# Mutating a minibinder against a WYL domain protein

The target is a WYL domain-containing protein from Malonomonas rubra, possibly just one domain of it. The site is a set of beta strands and nearby loops, with a mix of aromatic, polar and charged side chains.

Target: MNFTELISQAGRQRRTVRLTFRGKVDEQQVESAELEPYNTREFGGKVSLFCLDVERCVCLNVDLASIIDAEITNHSFKPRFPVAF

Starting 93-residue minibinder: SSERDREIAKRIAREILEYIEDNEKIIDVLREAAEHVEKFGKEDVENLIKILLYLLKKKKDKDVRRQIRNLLVIAGFYNGPFYDEVEEILRKN

The two are predicted to dock like this:
């Protein structure tokens, strides 16, 4: 499933995304987080999402290929970085 | 932007090392760096990453470590040649 357009739309609308994705260390571990999405870029054939985990207050680079599900939330965010979708 | 950005990068590198024993001040410098690192030149980013790796191995305070890791994430994302190196640093530390 291609979540790129949904995530880009959320970023442009300044809405957070509830993301379900596979962990980097243990790929069988499924993680869920509410994220502020900022930008995507391609690195060596992989597309990476730069975002901020709102609950942990940490920046993340998430591989789009690891995403299982994405939903735009009804929560707004005030960007800390340029939203550049 | 390149001359001013270079001066900012040099000052930030200097202040990180100067405030290495002051957790509150170093966090403020790391936050400032995060706001500017997308504009830094390749040489300045390379130097910053080396300093941040050193800090990540030295500093134990969880709030300082979180700011170092946040800055590394941003630096790697906006400076593509360093993306894989940064992700490896984050995985190992």

Every structure and outcome here is computed, and no affinity is measured. The binder starts with helices 4 and 5 against the site. Each mutant is built from and compared with the reference, the best design so far.

## Y78P

Binder Y78, on helix 4, rests against target R41 and F50. If only improvements are worth building, does Y78P qualify?

It doesn't; predicted binding drops sharply, and no reliable pose emerges. Proline removes the ring and probably disturbs the helix too.

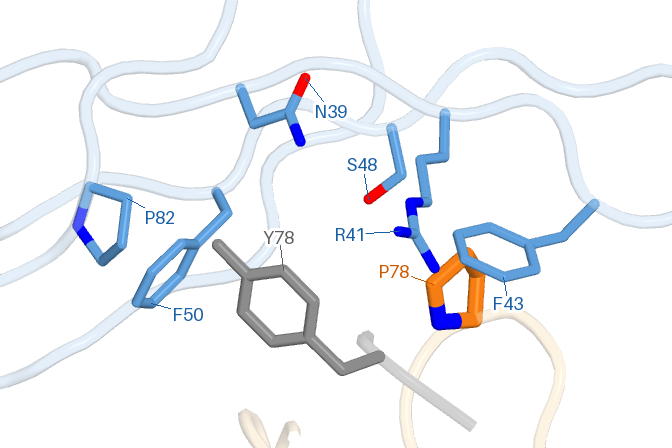
Y78P laid onto the reference pose, with the old side chain gray, the new one orange, and target residues including R41 and F50 blue. Each close-up shows one of several predicted models, with close polar atoms joined by dashes; the text counts only contacts that most of the models share.

## Y78L

Leucine instead replaces the same tyrosine, beside target R41 and F50. If built, would Y78L beat the reference?

Probably not; it is predicted to fall far short, with no dependable placement. Leucine suits helices, which suggests that losing the tyrosine is costly in itself.

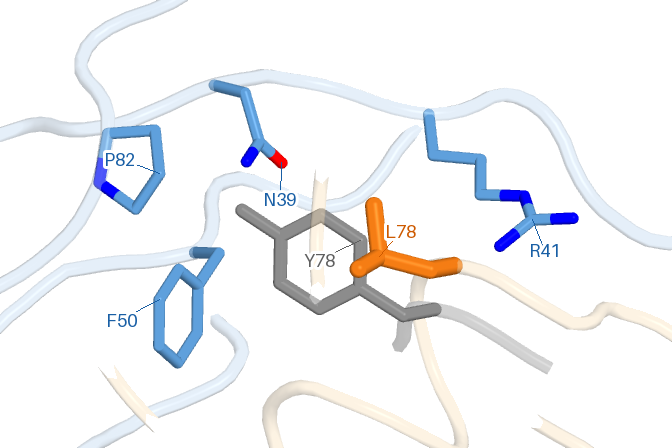
Y78L with target N39, R41, F50 and P82.

## F77I

On helix 4, binder F77 touches target N39, T40, R41, F43, F50 and N61, and its backbone hydrogen-bonds to R41. Is F77I going to bind worse?

Yes, far worse by prediction, and its position is uncertain. Branched isoleucine probably cannot cover the surface that the flat ring does.

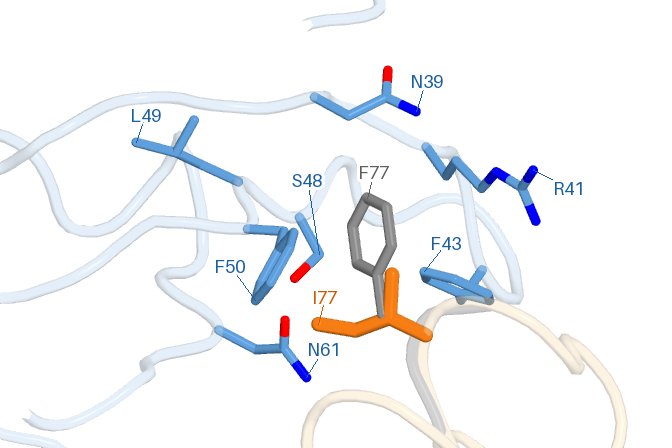
F77I laid onto the reference pose, near target R41, F43 and F50.

## F77Y

This mutation adds a hydroxyl to the binder ring lying among target R41, F43 and F50. What happens to binding in F77Y?

It is predicted to stay put, so F77 remains. The pose shifts: Y77 keeps target N39, R41 and F50 but leaves T40, F43 and N61.

Elsewhere, gains and losses may cancel. Binder G76 gains a backbone hydrogen bond to target R41, and binder Y78 reaches target F81. However, binder N70, V73 and I74 give up contacts, and binder R66 nears the like-charged target R56.

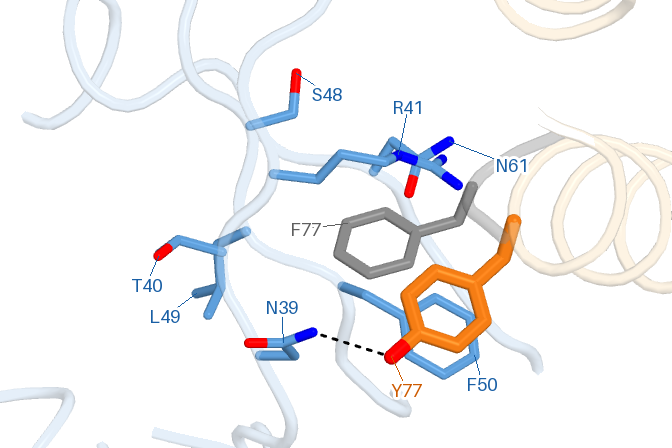
F77Y with target N39, R41 and F50.

## F77L

Leucine now replaces the ring that spans target N39, F43 and F50. Is F77L bad news for binding?

Yes, predicted binding suffers badly, with no trustworthy pose. Being hydrophobic is apparently not enough here.

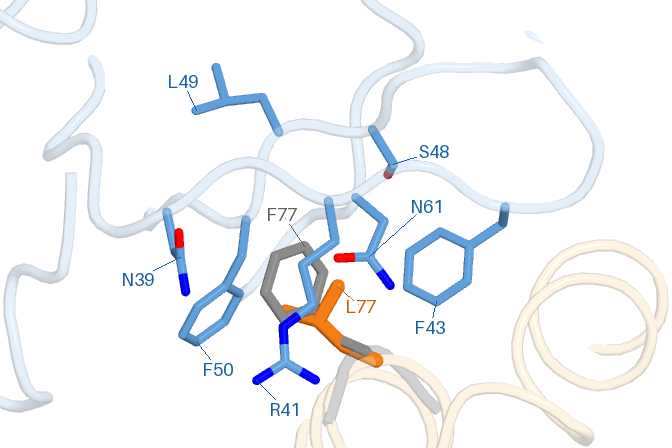
F77L overlaid on the reference pose beside target N39, F43 and F50.

## F77V

Valine shortens the side chain that meets target R41, F43 and F50. True or false: F77V would favor binding.

False; it is predicted to disfavor binding strongly. No clear complex forms in the model, plausibly because valine leaves much of the ring's space empty.

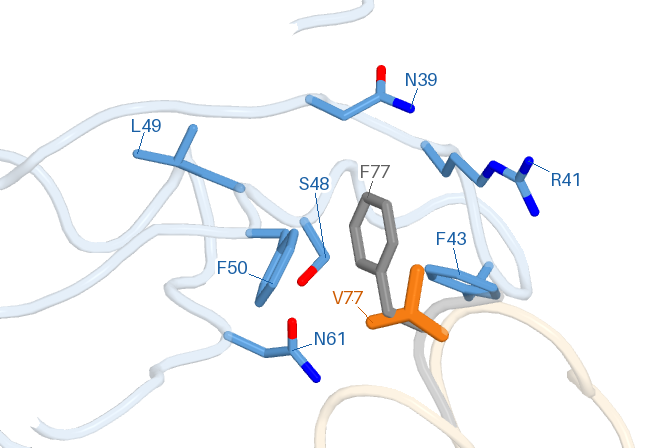
F77V laid onto the reference pose, with target R41, F50 and N61.

## V73I

Binder V73, on helix 4, touches target F50, C59 and L60, and its backbone hydrogen-bonds to target N61. On a budget reserved for gains, does V73I make the cut?

It doesn't; predicted binding is flat, and valine stays. I73 keeps the same neighbors but meets N61 through packing instead of the hydrogen bond, which may be an even trade.

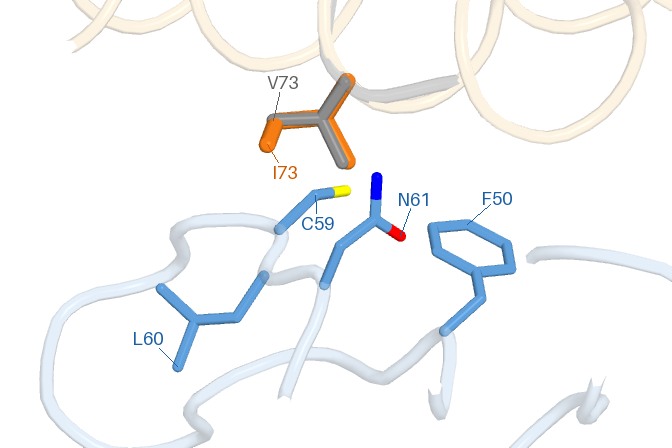
V73I with target F50, C59, L60 and N61.

## V73L

Leucine replaces the same valine against target F50, C59 and L60. Would V73L outdo the reference if it were made?

Probably not; it falls far behind in the prediction and has no convincing pose. Valine and isoleucine both branch at the beta carbon, next to the backbone, so leucine's more distant branch may fit poorly.

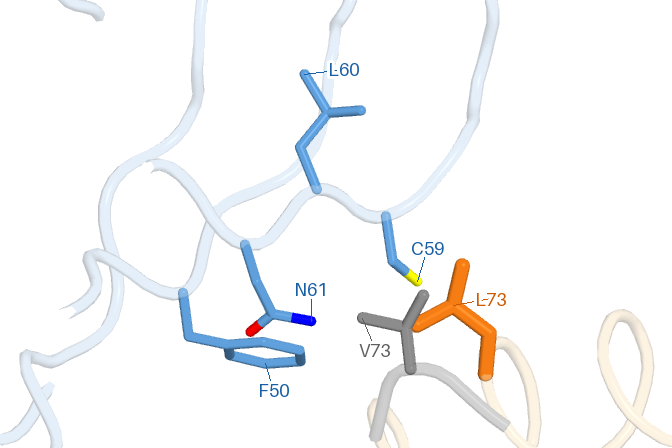
V73L beside target F50, C59 and L60.

## F77H

Histidine brings a different ring to the place where binder F77 meets target R41, F43 and F50. Will F77H bind worse?

Yes, it is expected to be much worse, and it cannot be placed reliably. A smaller, more polar ring seems a poor substitute.

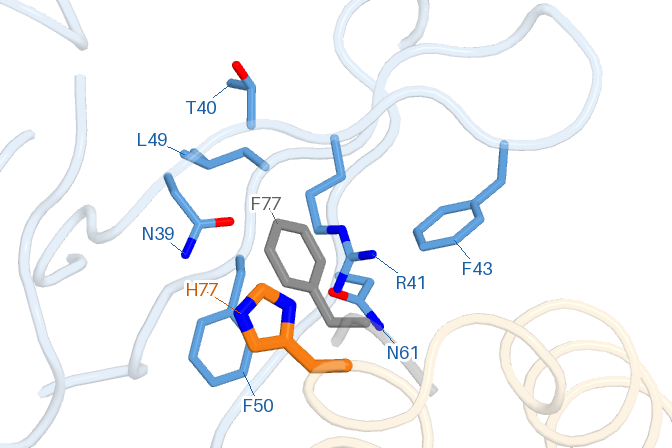
F77H among target R41, F43 and F50.

## E38Y

Over on helix 2, binder E38 only grazes target P82. What does E38Y do to binding?

Predicted binding goes up greatly, and this mutant becomes the reference. Binder Y38 lies against target F81 and P82, a nonpolar loop patch that probably suits a ring better than a carboxylate. The gain comes despite lost packing between binder N70 and target C59, and between binder Y83 and target S48.

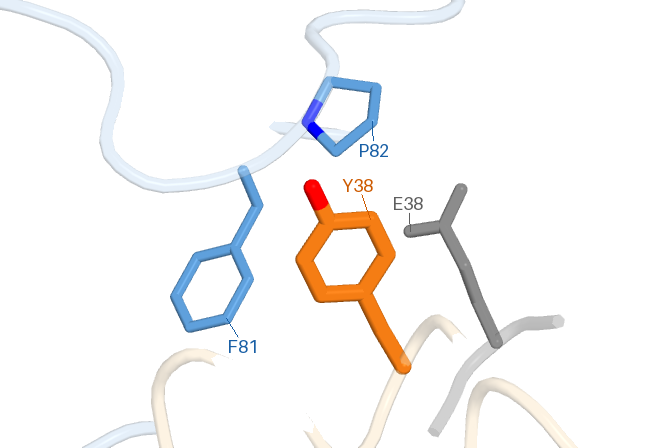
E38Y with target F81 and P82.

## F77K

With E38Y in place, lysine replaces the binder ring next to target R41, F43 and F50. Does F77K spell trouble?

Yes, modelled binding suffers severely, and the pose is unresolved. Lysine loses the ring, and its positive charge may be unwelcome near R41.

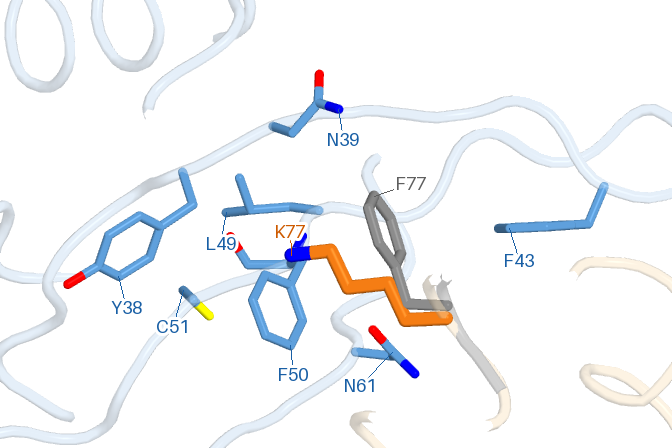
F77K laid onto the reference pose, near target N39, F43 and F50.

## N70A

Binder N70, on helix 4, touches target V58 and hydrogen-bonds to the backbone of target C59. True or false: N70A would improve on the reference.

False; predicted binding is far weaker, with no reliable pose. Alanine's side chain cannot make that hydrogen bond, which may help align the helix with the strand.

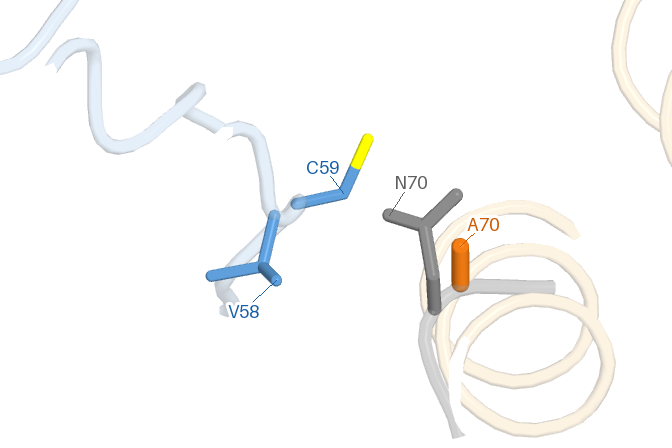
N70A with target V58 and C59.

## I74V

Binder I74, on helix 4, nestles against target F50, C59 and F81. Does I74V earn a place among the improvements?

It doesn't; computed binding falls steeply. V74 touches the same residues, while binder N70 shifts its packing from target V58 to C59. Looser filling is possible, but the contacts don't explain so large a loss.

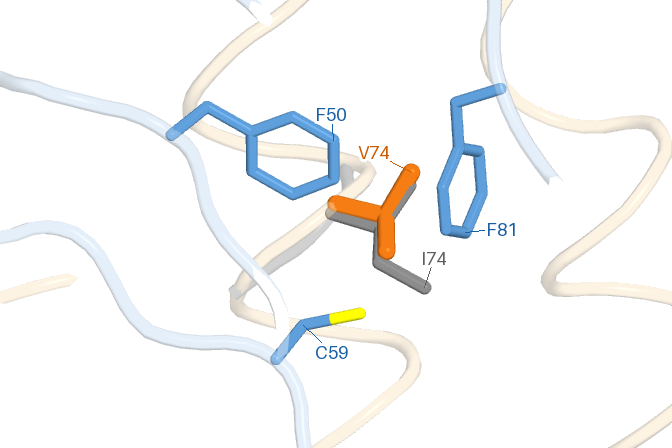
I74V with target F50, C59 and F81.

## Y78I

In the current reference, binder Y78 leans on target F50. Assuming Y78I were built, would it come out ahead?

Probably not; it is predicted to trail badly and finds no definite placement. Together with proline and leucine, this points to a need for tyrosine's size or flat shape.

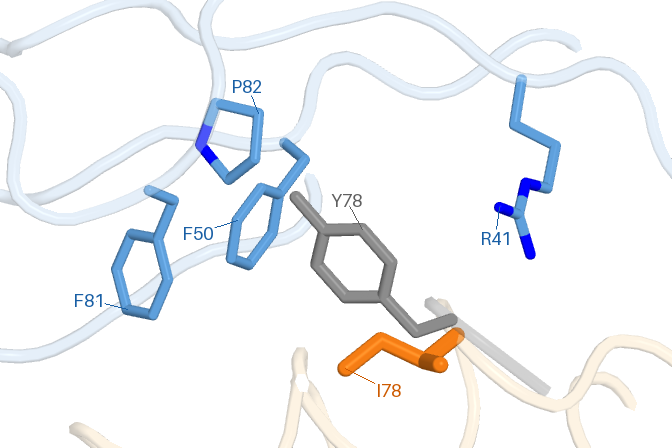
Y78I near target R41, F50, F81 and P82.

## E87H

On helix 5, binder E87 forms a salt bridge with target K24 and a hydrogen bond with target N61. Is E87H going to weaken binding?

Yes, it is predicted to bind worse. H87 touches N61 and keeps the hydrogen bond, so the missing salt bridge is the likely cost.

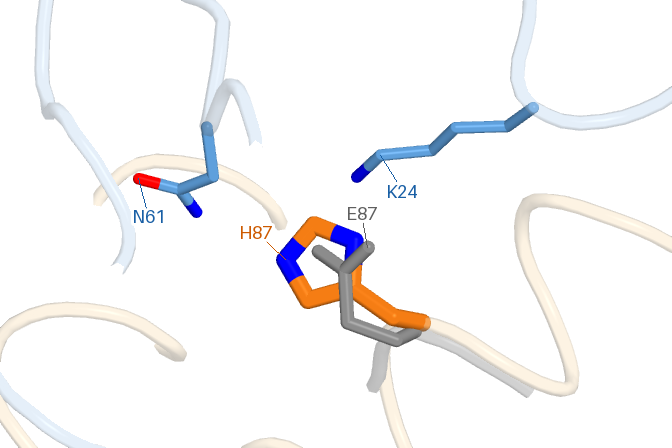
E87H with target K24 and N61.

## R91Y

Binder R91, further along helix 5, makes no consistent contact with the target. Where does binding go with R91Y?

It is predicted to rise, making E38Y+R91Y the reference. Y91 settles against target K24. The ring probably gives the lysine's hydrocarbon stem a surface to rest on, and removing a nearby positive charge may help too.

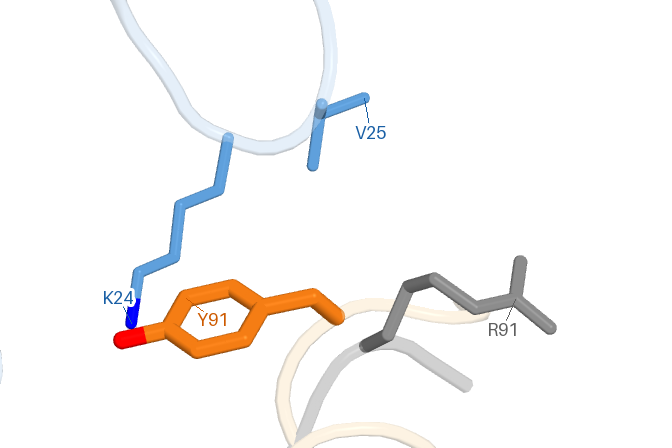
R91Y with target K24 and V25.

## V73T

Binder V73 now touches target C59 and L60, with its backbone hydrogen bond to target N61. Is V73T bad news?

No, the predicted effect is neutral, and valine stays. T73 keeps those interactions, though binder Y91 loses touch with target K24. Threonine is also beta-branched, suggesting that shape matters more than polarity here.

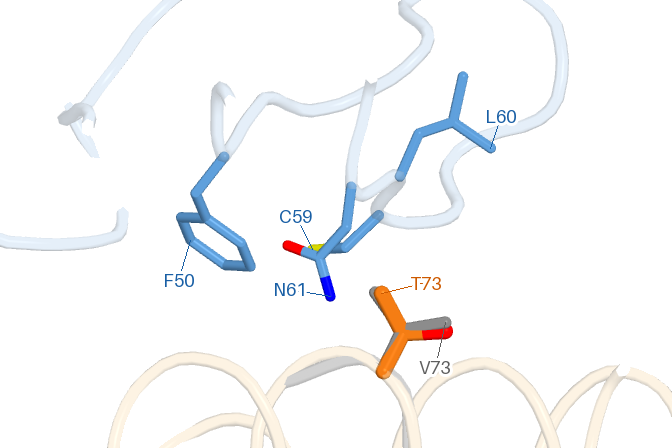
V73T with target C59, L60 and N61.

## G80I

Binder G80, on helix 5, just brushes target F43. True or false: G80I would strengthen binding.

False; it is expected to weaken it, even though I80 packs against target R41 and F43. Added contacts don't explain a loss, but the bulk may crowd the interface or strain a backbone suited to glycine.

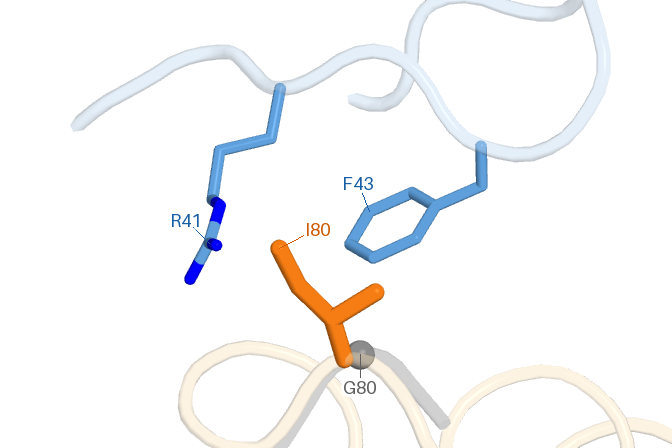
G80I with target R41 and F43.

## I74V on E38Y+R91Y

Binder I74 still meets target F50, C59 and F81. Does I74V qualify as an improvement in this background?

It doesn't; predicted binding again drops sharply. V74 keeps its neighbors, binder N70 gains packing with target C59, and binder Y91 loses target K24. The repeated loss suggests that isoleucine's extra carbon matters, though the contacts don't show how.

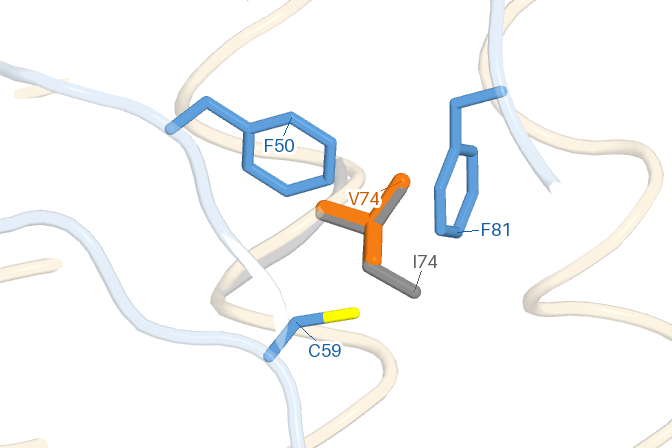
I74V beside target F50, C59 and F81.

## What this target wants from a binder

The best design overall is E38Y+R91Y, with a confidently modelled interface and far better predicted binding than the start.

Final sequence: SSERDREIAKRIAREILEYIEDNEKIIDVLREAAEHVYKFGKEDVENLIKILLYLLKKKKDKDVRRQIRNLLVIAGFYNGPFYDEVEEILYKN

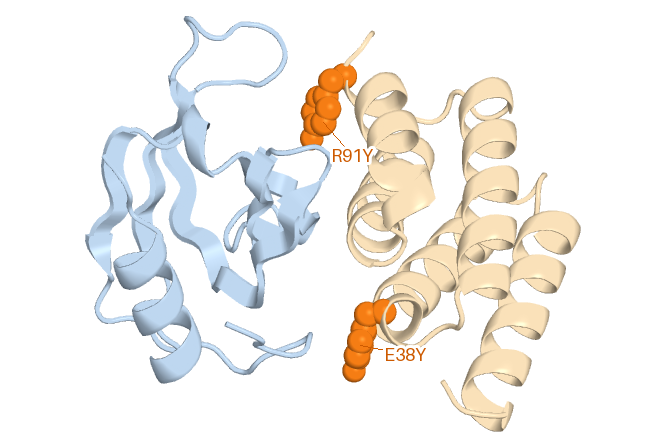
The final complex, with the target pale blue, the binder pale orange, and binder Y38 and Y91 as orange spheres.

The predictions favor a closely fitted helix 4 across the target's strands. That means phenylalanine or tyrosine at binder position 77, tyrosine at 78 and isoleucine at 74, all around target F50. Binder N70 supplies a hydrogen bond to the target backbone, while position 73 accepts beta-branched valine, isoleucine or threonine.

Around that core, they favor binder tyrosines at 38, against target F81 and P82, and at 91, against target K24, with binder E87 pairing with that lysine. Both gains come from positions that initially make little or no contact.

They argue against nonaromatic residues or histidine at binder position 77, proline or aliphatic residues at 78, leucine at 73, and shortening 70 or 74. They also disfavor histidine in place of the charge at 87, and isoleucine at 80, even though it adds contact.